A cysteine, set on a strand among valines and a leucine and ringed by charged side chains, marks the site studied here. It belongs to the sulfur reduction protein DsrE from a Thermoproteota archaeon, and the binder is a nanobody. All structures and effects on binding described here come from computation, not experiment.

Target, possibly one domain of the protein: MKRLVVYLAAPPYTSQLAEIALDICEKALDKGYDVCLFLYMDGVHLPKRGQRPLCLPNAERRLSTLIARGLRVFSCARCAGARGYGSSGYVHGVEVSSIYKLPELLKSGAKLIALGE

Starting nanobody: QVQLQESGGGLVQAGGSLTLSCAVSGLPFSLYTMGWFRQAPGKEREFVAAITSSGGNTYYTDSVKGRFTISRDNAKNTVFLQMNSLKPEDTAVYYCAADVWGRLGGPNGVDSVDYWGQGTQVTVSS

The predicted pose of the binder on its target:
């Protein structure tokens, strides 16, 4: 099975980067890819529980739907910890992991799309 | 070079217990989801148990729930399978598996395995 890693280093609701990352994940899932979303820096805000956007699509709900479809989500432990997140602060299915996970995922044959910074 | 070395297999009476170990070298162990698969004669290799790289989640096939416990020691690069209340139908070759993607406990998990061990025989006599 073809593998794709989408790296996101930008928060939801600030720019379109988080929405674009989720669009890419969704389309890749539609095409039968194994898809991983790796969250770094402010991207670690994306899976936060309890988001209440007013006029914007709910990023938390959308992410949970994609996880139910098989999206693998890793959040950088150092970045998440610095911002007060542990696993309990996140929607179900998100794994907190080291940044060194990213190169190891790529070594397994995945292609990379990087968004942010 | 990546090596997964299973040990602890053998012959045991029904109702007995065994502990399998898998020593892992040549990869950053704490980043991998680890698991156990088994293959009985004439059957396909099937998922038994998995434990995530973060250590927080475990998964089991239904036939072993409550009897088998997977655990890991990241300091020793070792994954374990404690098998209690063994039954003759548990007789199989047990394989250690490593998966950086983290899909071992899900659909098509066998296809996501990055590295396999050589296997250790478990035989449960009635």
């Amino acid at each position: 099975m073809k593998r794709l890693v989408v790296y996101l280093a930008a928060p939801p609701y600030t720019s379109q980067l988080a929405e674009i990352a989720l669009d890419i994940c969704e389309k890749a899932l539609d095409k039968g890819y194994d898809v991983c979303l790796f969250l770094y820096m402010d991207g670690v805000h994306l899976p936060k529980r309890g988001q209440r956007p007013l006029c914007l699509p709910n990023a938390e709900r959308r992410l949970s739907t994609l996880i139910a479809r098989g999206l693998r989500v890793f959040s950088c432990a150092r970045c998440a910890g610095a911002r007060g997140y542990g696993s309990s602060g996140y929607v179900h299915g998100v794994e907190v992991s080291s940044i060194y996970k990213l190169p190891e995922l790529l070594k397994s044959g995945a292609k990379l799309i990087a968004l942010g910074e | 070079q990546v090596q997964l070395q299973e040990s602890g297999g053998g012959l045991v009476q029904a109702g007995g217990s065994l502990t399998l170990s898998c020593a892992v070298s040549g990869l950053p162990f704490s980043l991998y989801t680890m698991g156990w698969f088994r293959q009985a004669p004439g059957k396909e290799r099937e998922f038994v148990a998995a434990i995530t790289s973060s250590g927080g989640n475990t998964y089991y096939t239904d036939s072993v729930k409550g009897r088998f416990t997977i655990s890991r020691d990241n300091a020793k690069n070792t994954v374990f399978l404690q098998m209690n209340s063994l039954k003759p139908e548990d007789t199989a070759v047990y394989y250690c598996a490593a998966d950086v993607w983290g899909r071992l406990g899900g659909p098509n998990g066998v296809d996501s395995v990055d590295y396999w061990g050589q296997g250790t025989q478990v035989t449960v006599s009635s």

Numbering runs sequentially along each chain, not by an antibody scheme. At the start, the nanobody's CDR3 lays Trp101 against the target's Cys36 and its neighbours. CDR1 meets the target helix bearing Tyr100, Lys101 and Glu104, and CDR2 reaches the target's Glu95. Every substitution is in the nanobody, and each mutant is compared with the baseline, the best design so far.

What does Ser53Glu + Gly106Arg do?

Result: Predicted binding is stronger, and this mutant becomes the baseline. In CDR2, Ser53 hydrogen-bonds to the target's Glu95. Glu53 instead forms a salt bridge with the target's Lys101 and a hydrogen bond to its Ser97, though it brings like charge near Glu95. In CDR3, Gly106 has no steady contact, whereas Arg106 lies against the target's Arg72. The new contacts may outweigh the repulsions, but neither substitution can be credited alone.

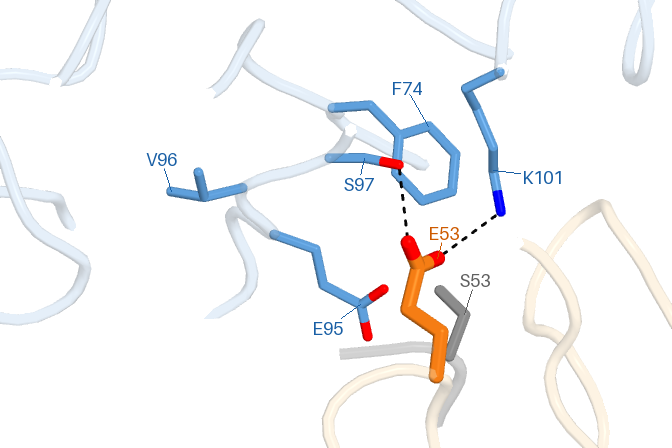
Ser53Glu near the target's Glu95, Ser97 and Lys101, with the old side chain gray, the new one orange and target residues blue. Dashes in these pictures mark polar contacts in a single prediction; the description keeps to bonds found in a majority of the models.

How does Val100Trp + Ser112Glu fare in CDR3?

Result: There is a large predicted loss. In the baseline, Val100 nestles against the target's Lys101, Glu104 and Leu105, its backbone bonding to Lys101, while Ser112 hydrogen-bonds to the target's Arg3. The mutant cannot be placed reliably on the target. Tryptophan may be too bulky beside the helix, although Glu112 could also be responsible.

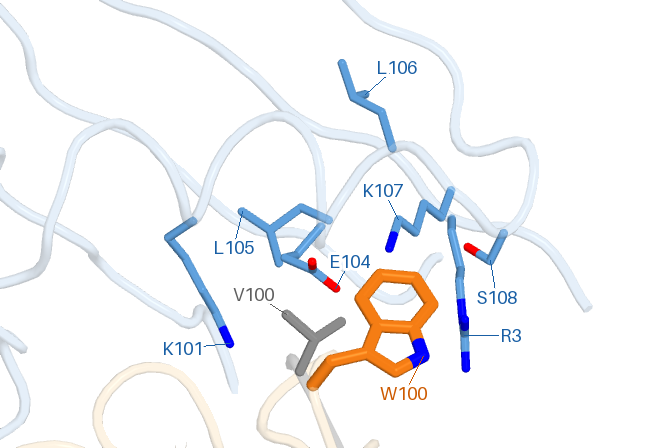
Val100Trp beside the target's Lys101, Glu104 and Leu105.

What follows from Arg103His + Asp114Glu, also in CDR3?

Result: Predicted binding is about the same, so the baseline stays. Arg103 rests on the target's Asp34 and Arg72, with a salt bridge to Asp34 and a hydrogen bond to the backbone of its Gly70. His103 keeps the packing and hydrogen-bonds to Asp34. Glu114 preserves the salt bridge that Asp114 makes with the target's Arg3, so either acid appears able to reach it.

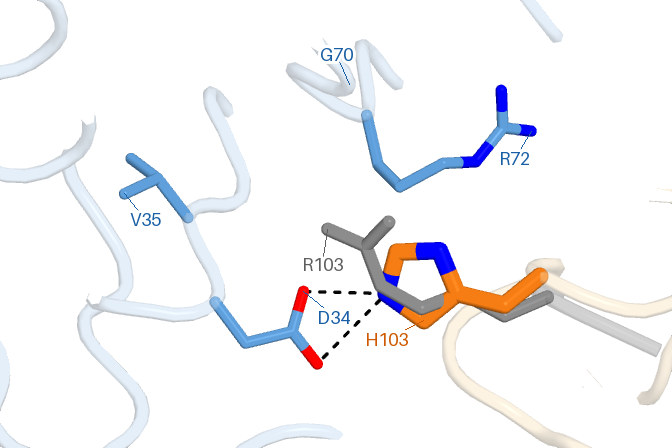
Arg103His near the target's Asp34, Gly70 and Arg72.

What about Arg103Asn alone?

Result: Predicted binding is essentially unchanged, and the substitution is not kept. The short, neutral Asn103 only grazes the target's Asp34 and Arg72, and the nanobody's Tyr32 stops packing against the target's Glu104. The arginine's salt bridge seems to add little overall, perhaps because water competes well for exposed charges.

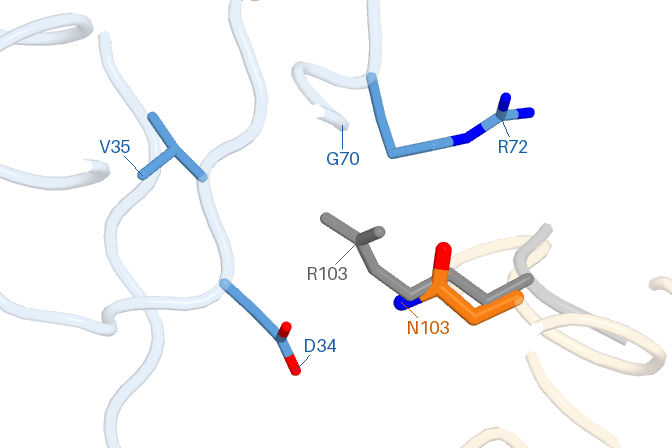
Arg103Asn with the target's Asp34, Gly70 and Arg72.

How does CDR3 respond to Gly102Tyr + Arg106Glu?

Result: Predicted binding is much weaker. In the baseline, Gly102 brushes the target's Arg72 and Arg106 lies against it. A glutamate might be expected to pair with that arginine, but no dependable bound arrangement emerges. Tyrosine may crowd the loop or deny it a shape that glycine allows, though the two effects cannot be separated.

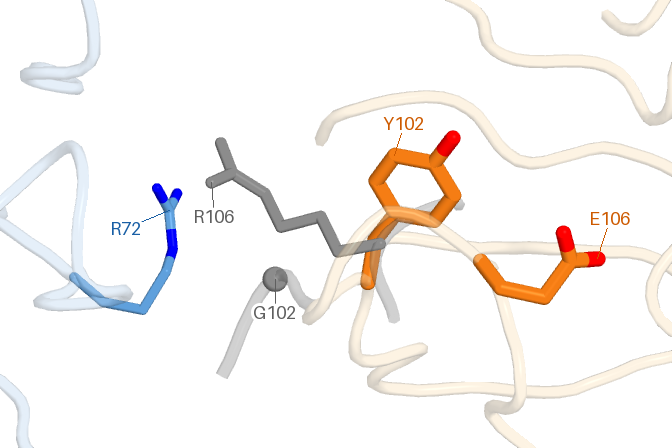
Gly102Tyr + Arg106Glu near the target's Arg72, with the mutant laid onto the baseline's pose.

What happens in CDR1 with Pro28Gly + Leu31Glu?

Result: The predicted loss is large, and the mutant's position on the target is uncertain. Pro28 ordinarily sits against the target's Glu104. Leu31 covers the target's Tyr100 and Lys101 and bonds to Lys101 through its backbone. Glycine loosens a loop and glutamate puts charge where there was nonpolar contact, so either could undermine the fit to this helix.

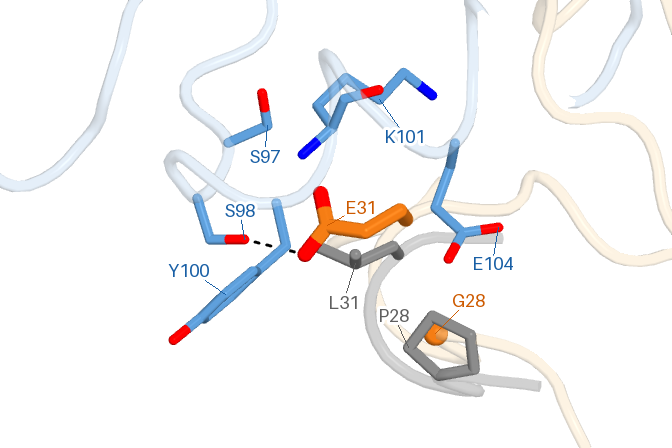
Pro28Gly + Leu31Glu beside the target's Tyr100, Lys101 and Glu104.

What is the effect of Ser112Ile?

Result: Predicted binding holds about level, and Ser112 stays. The serine's hydrogen bonds to the target's Arg3 disappear, and isoleucine makes only glancing contact with Arg3 and Asp34. Those bonds look dispensable, so their removal alone is unlikely to explain the outcome of Val100Trp + Ser112Glu.

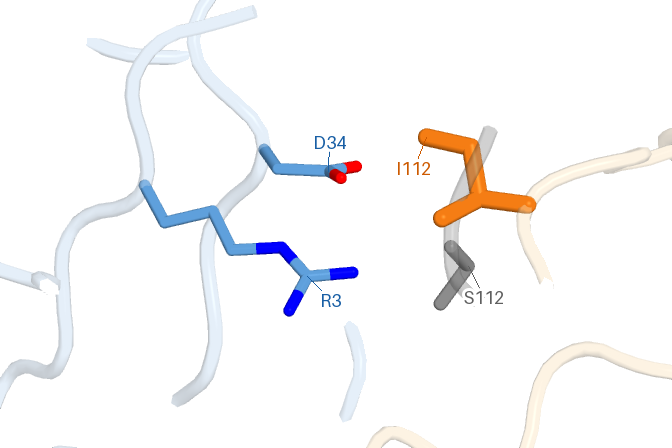
Ser112Ile near the target's Arg3 and Asp34.

Where does Glu53Gln + Arg106Phe lead?

Result: Predicted binding is far weaker, with no trustworthy placement of the nanobody. Glutamine resembles Glu53 in shape but cannot keep its salt bridge to the target's Lys101. Phenylalanine replaces the arginine lying on the target's Arg72. Both substitutions remove a like-charge pairing, yet any relief is apparently outweighed.

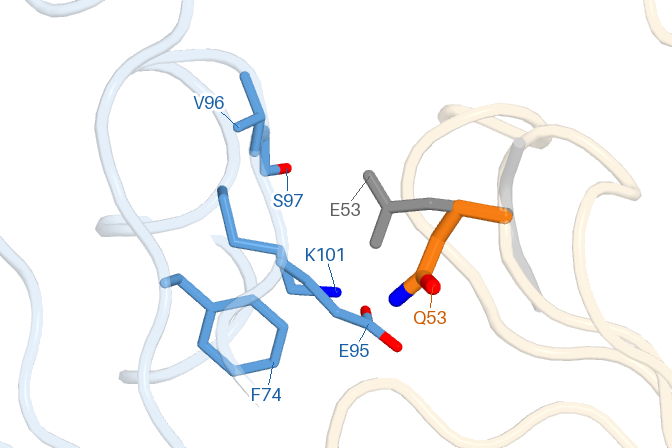
Glu53Gln near the target's Glu95, Ser97 and Lys101, with the mutant laid onto the baseline's pose.

What does Trp101Phe do in CDR3?

Result: It brings a predicted gain and is carried forward. Like the tryptophan, Phe101 contacts the target's Arg3, Asp34, Val35, Cys36, Leu105 and Ala110, with a backbone hydrogen bond to its Arg72. It gives up contact with the target's Val5 and a hydrogen bond to its Ser108. These losses do not explain a gain, but the smaller ring may settle more easily into this pocket.

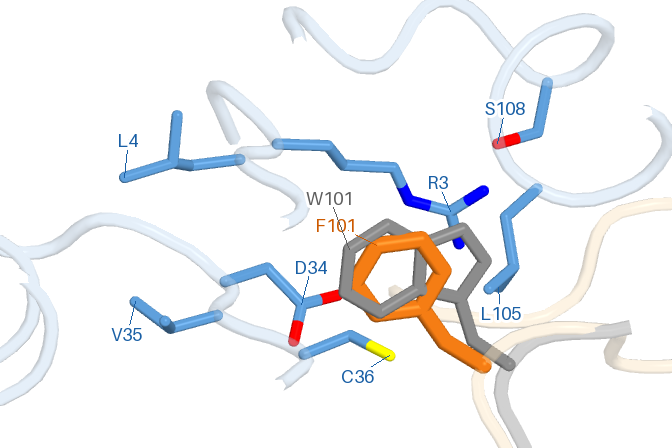
Trp101Phe among the target's Arg3, Asp34, Val35, Cys36 and Leu105.

How does Phe101Trp + Arg103Gly compare?

Result: Predicted binding is weaker, and the baseline keeps Phe101 and Arg103. The restored tryptophan reaches the target's Leu4 and Val5 as well as the rest of the pocket. Gly103 loses the arginine's contacts with the target's Asp34 and Arg72. Undoing Trp101Phe could account for the loss, leaving the glycine's share unknown.

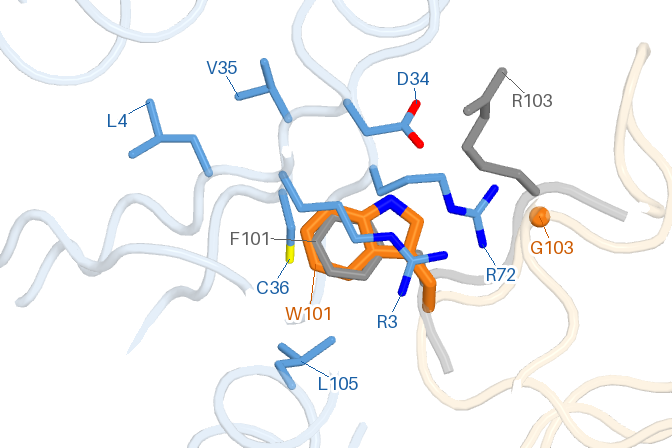
Phe101Trp + Arg103Gly with the target's Asp34, Cys36, Arg72 and Leu105.

What does Arg103Asn do now that Phe101 is in place?

Result: Again there is no clear predicted change, and Arg103 remains. This time Asn103 hydrogen-bonds to the target's Asp34, replacing the salt bridge, and touches its Arg72, while the nanobody's Arg106 stops packing there. With histidine also tolerated, position 103 does not appear to need a positive charge.

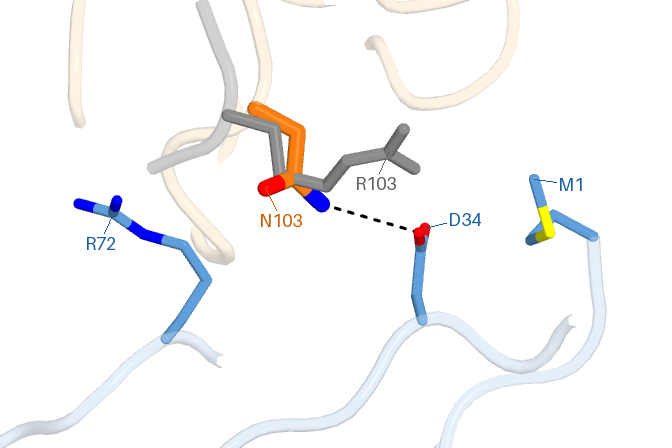
Arg103Asn near the target's Asp34 and Arg72.

What comes of Glu53Lys in CDR2?

Result: A large predicted loss follows, and no convincing complex is found. Glu53 lies against the target's Glu95, hydrogen-bonds to its Ser97 and pairs with its Lys101. Lysine could in principle pair with Glu95, but it would also face Lys101, with the target's Arg72 nearby. Those positive charges probably matter more here than the neighbouring acid.

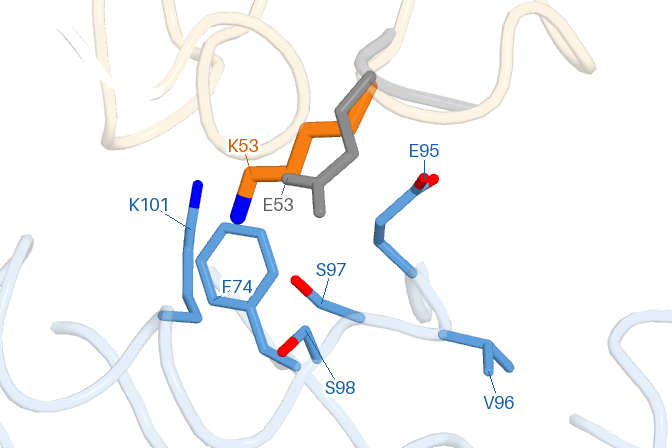
Glu53Lys near the target's Glu95, Ser97 and Lys101, with the mutant laid onto the baseline's pose.

What is the outcome of Thr33Ser + Val113Ala?

Result: Predicted binding is stronger, making this the new baseline. Neither position 33 in CDR1 nor position 113 in CDR3 touches the target steadily, before or after. Elsewhere, the nanobody's Thr52 gains a hydrogen bond to the target's Glu95, and Glu53 gains a salt bridge to the target's Arg72 and contact with its Phe74. The Glu53 bond to Ser97, the Arg103 packing on Arg72 and the Ser112 backbone bond to Arg3 are lost. Smaller side chains may let the loops resettle, but the effect is indirect and cannot be assigned to either one.

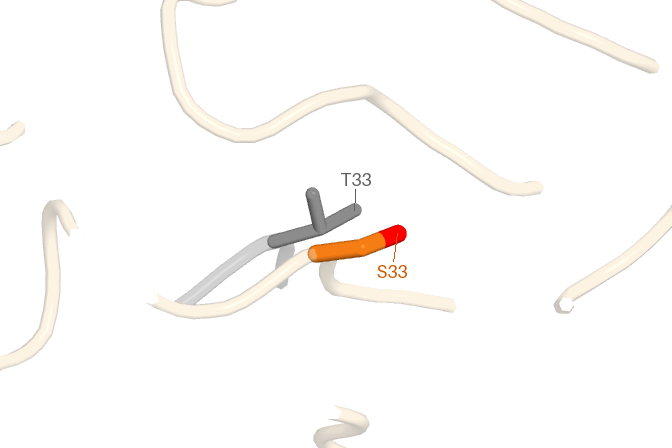
Thr33Ser, with no target residue close enough to be drawn.

How does Gly102Asn fare?

Result: It gives a predicted loss and is dropped. Asn102 keeps the glycine's backbone hydrogen bond to the target's Arg72 and adds contact with its Phe74. However, the nanobody's Glu53 loses Arg72 and Phe74 while regaining Ser97, and its Asn57 loses a hydrogen bond to the target's His92. A side chain at 102 seems to compete with CDR2 for space, which would also fit the mutant containing Gly102Tyr.

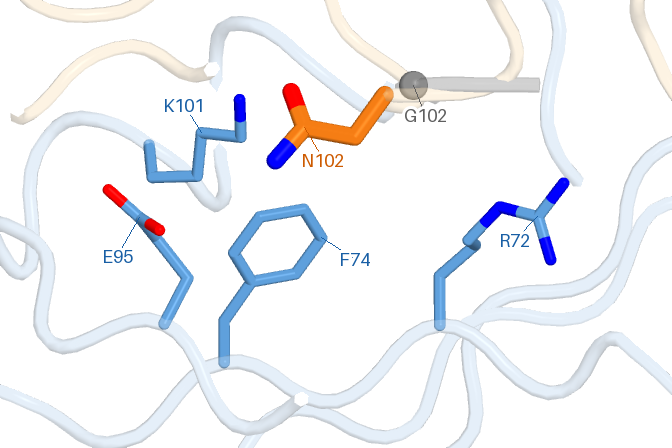
Gly102Asn near the target's Arg72, Phe74, Glu95 and Lys101.

What happens with Phe101Ser + Pro107Asn in CDR3?

Result: Predicted binding is weaker, so the baseline stands. Ser101 retains the backbone bond to the target's Arg72 but none of the ring's packing around Cys36 and Leu105. Asn107 loses the proline's faint contact with the target's Ala68. In CDR2, Thr52 parts from Glu95, and Glu53 loses its Arg72 salt bridge and Phe74 contact. The emptied pocket is the likeliest cause, though removing a proline may also reshape the loop.

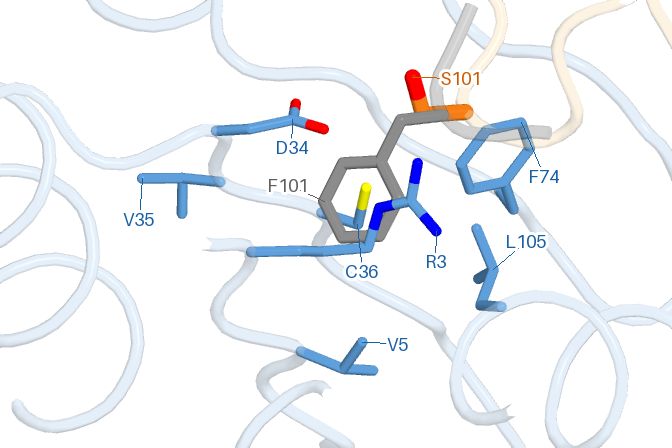
Phe101Ser among the target's Val5, Val35, Cys36 and Leu105.

What does Asn57Ser + Arg106Tyr do?

Result: Predicted binding is much the same, and the pair is not adopted. In CDR2, Ser57 only skims the target's His92, to which Asn57 hydrogen-bonds. Tyr106 rests on the target's Gly70 instead of Arg72. The nanobody's Arg103 also packs against Gly70 and bonds to its backbone, and Ser112 regains its backbone bond to the target's Arg3, so gains and losses may cancel. Since a ring can be tolerated at 106, Gln53 becomes the likelier cause of the loss with Glu53Gln + Arg106Phe.

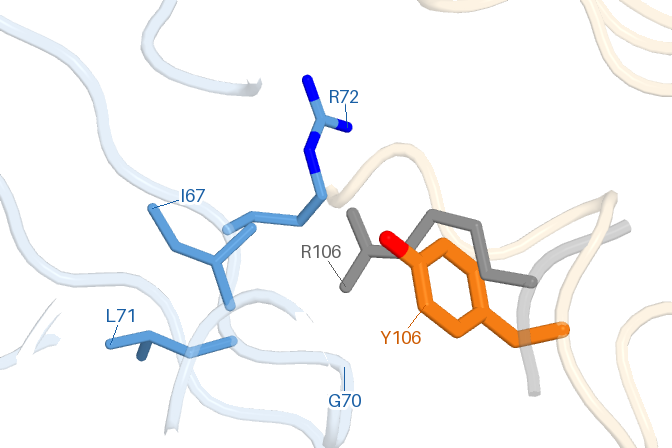
Arg106Tyr near the target's Gly70 and Arg72.

The best design overall carries Thr33Ser + Ser53Glu + Trp101Phe + Gly106Arg + Val113Ala. Its predicted binding is far stronger than that of the starting nanobody, although the modelled interface is only moderately confident.

Final nanobody: QVQLQESGGGLVQAGGSLTLSCAVSGLPFSLYSMGWFRQAPGKEREFVAAITESGGNTYYTDSVKGRFTISRDNAKNTVFLQMNSLKPEDTAVYYCAADVFGRLGRPNGVDSADYWGQGTQVTVSS

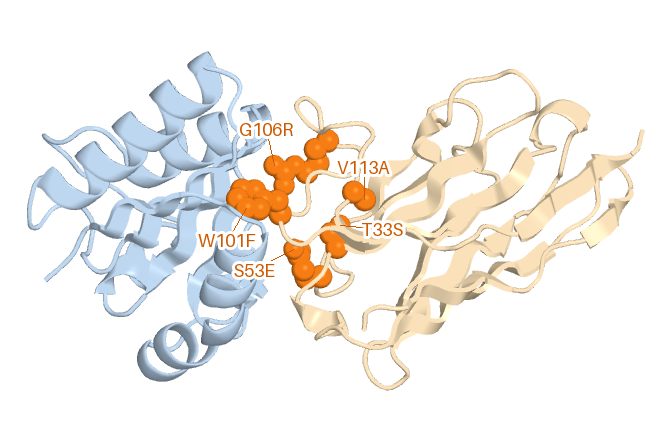
The whole final complex, with the target pale blue, the nanobody pale orange and side chains that differ from the start as orange spheres.

Against this target, the predictions favor an aromatic ring at nanobody position 101, phenylalanine over tryptophan, filling the pocket around the target's Val35, Cys36 and Leu105. They favor glycine at 102, with the backbone of both positions bonding to the target's Arg72, and glutamate at 53 between the target's Arg72 and Lys101. The nanobody's Pro28, Leu31 and Val100 are worth keeping against the Tyr100 to Leu105 helix, though each is changed only as part of a pair. Either acid at 114 pairs with the target's Arg3, and the smaller residues at 33 and 113 are favored together. Positions 103 and 112 look forgiving, as may 57 and 106. The predictions argue against lysine at 53 and a side chain at 102 and, less directly, against a small polar residue at 101, bulk at 100 or charge at 31.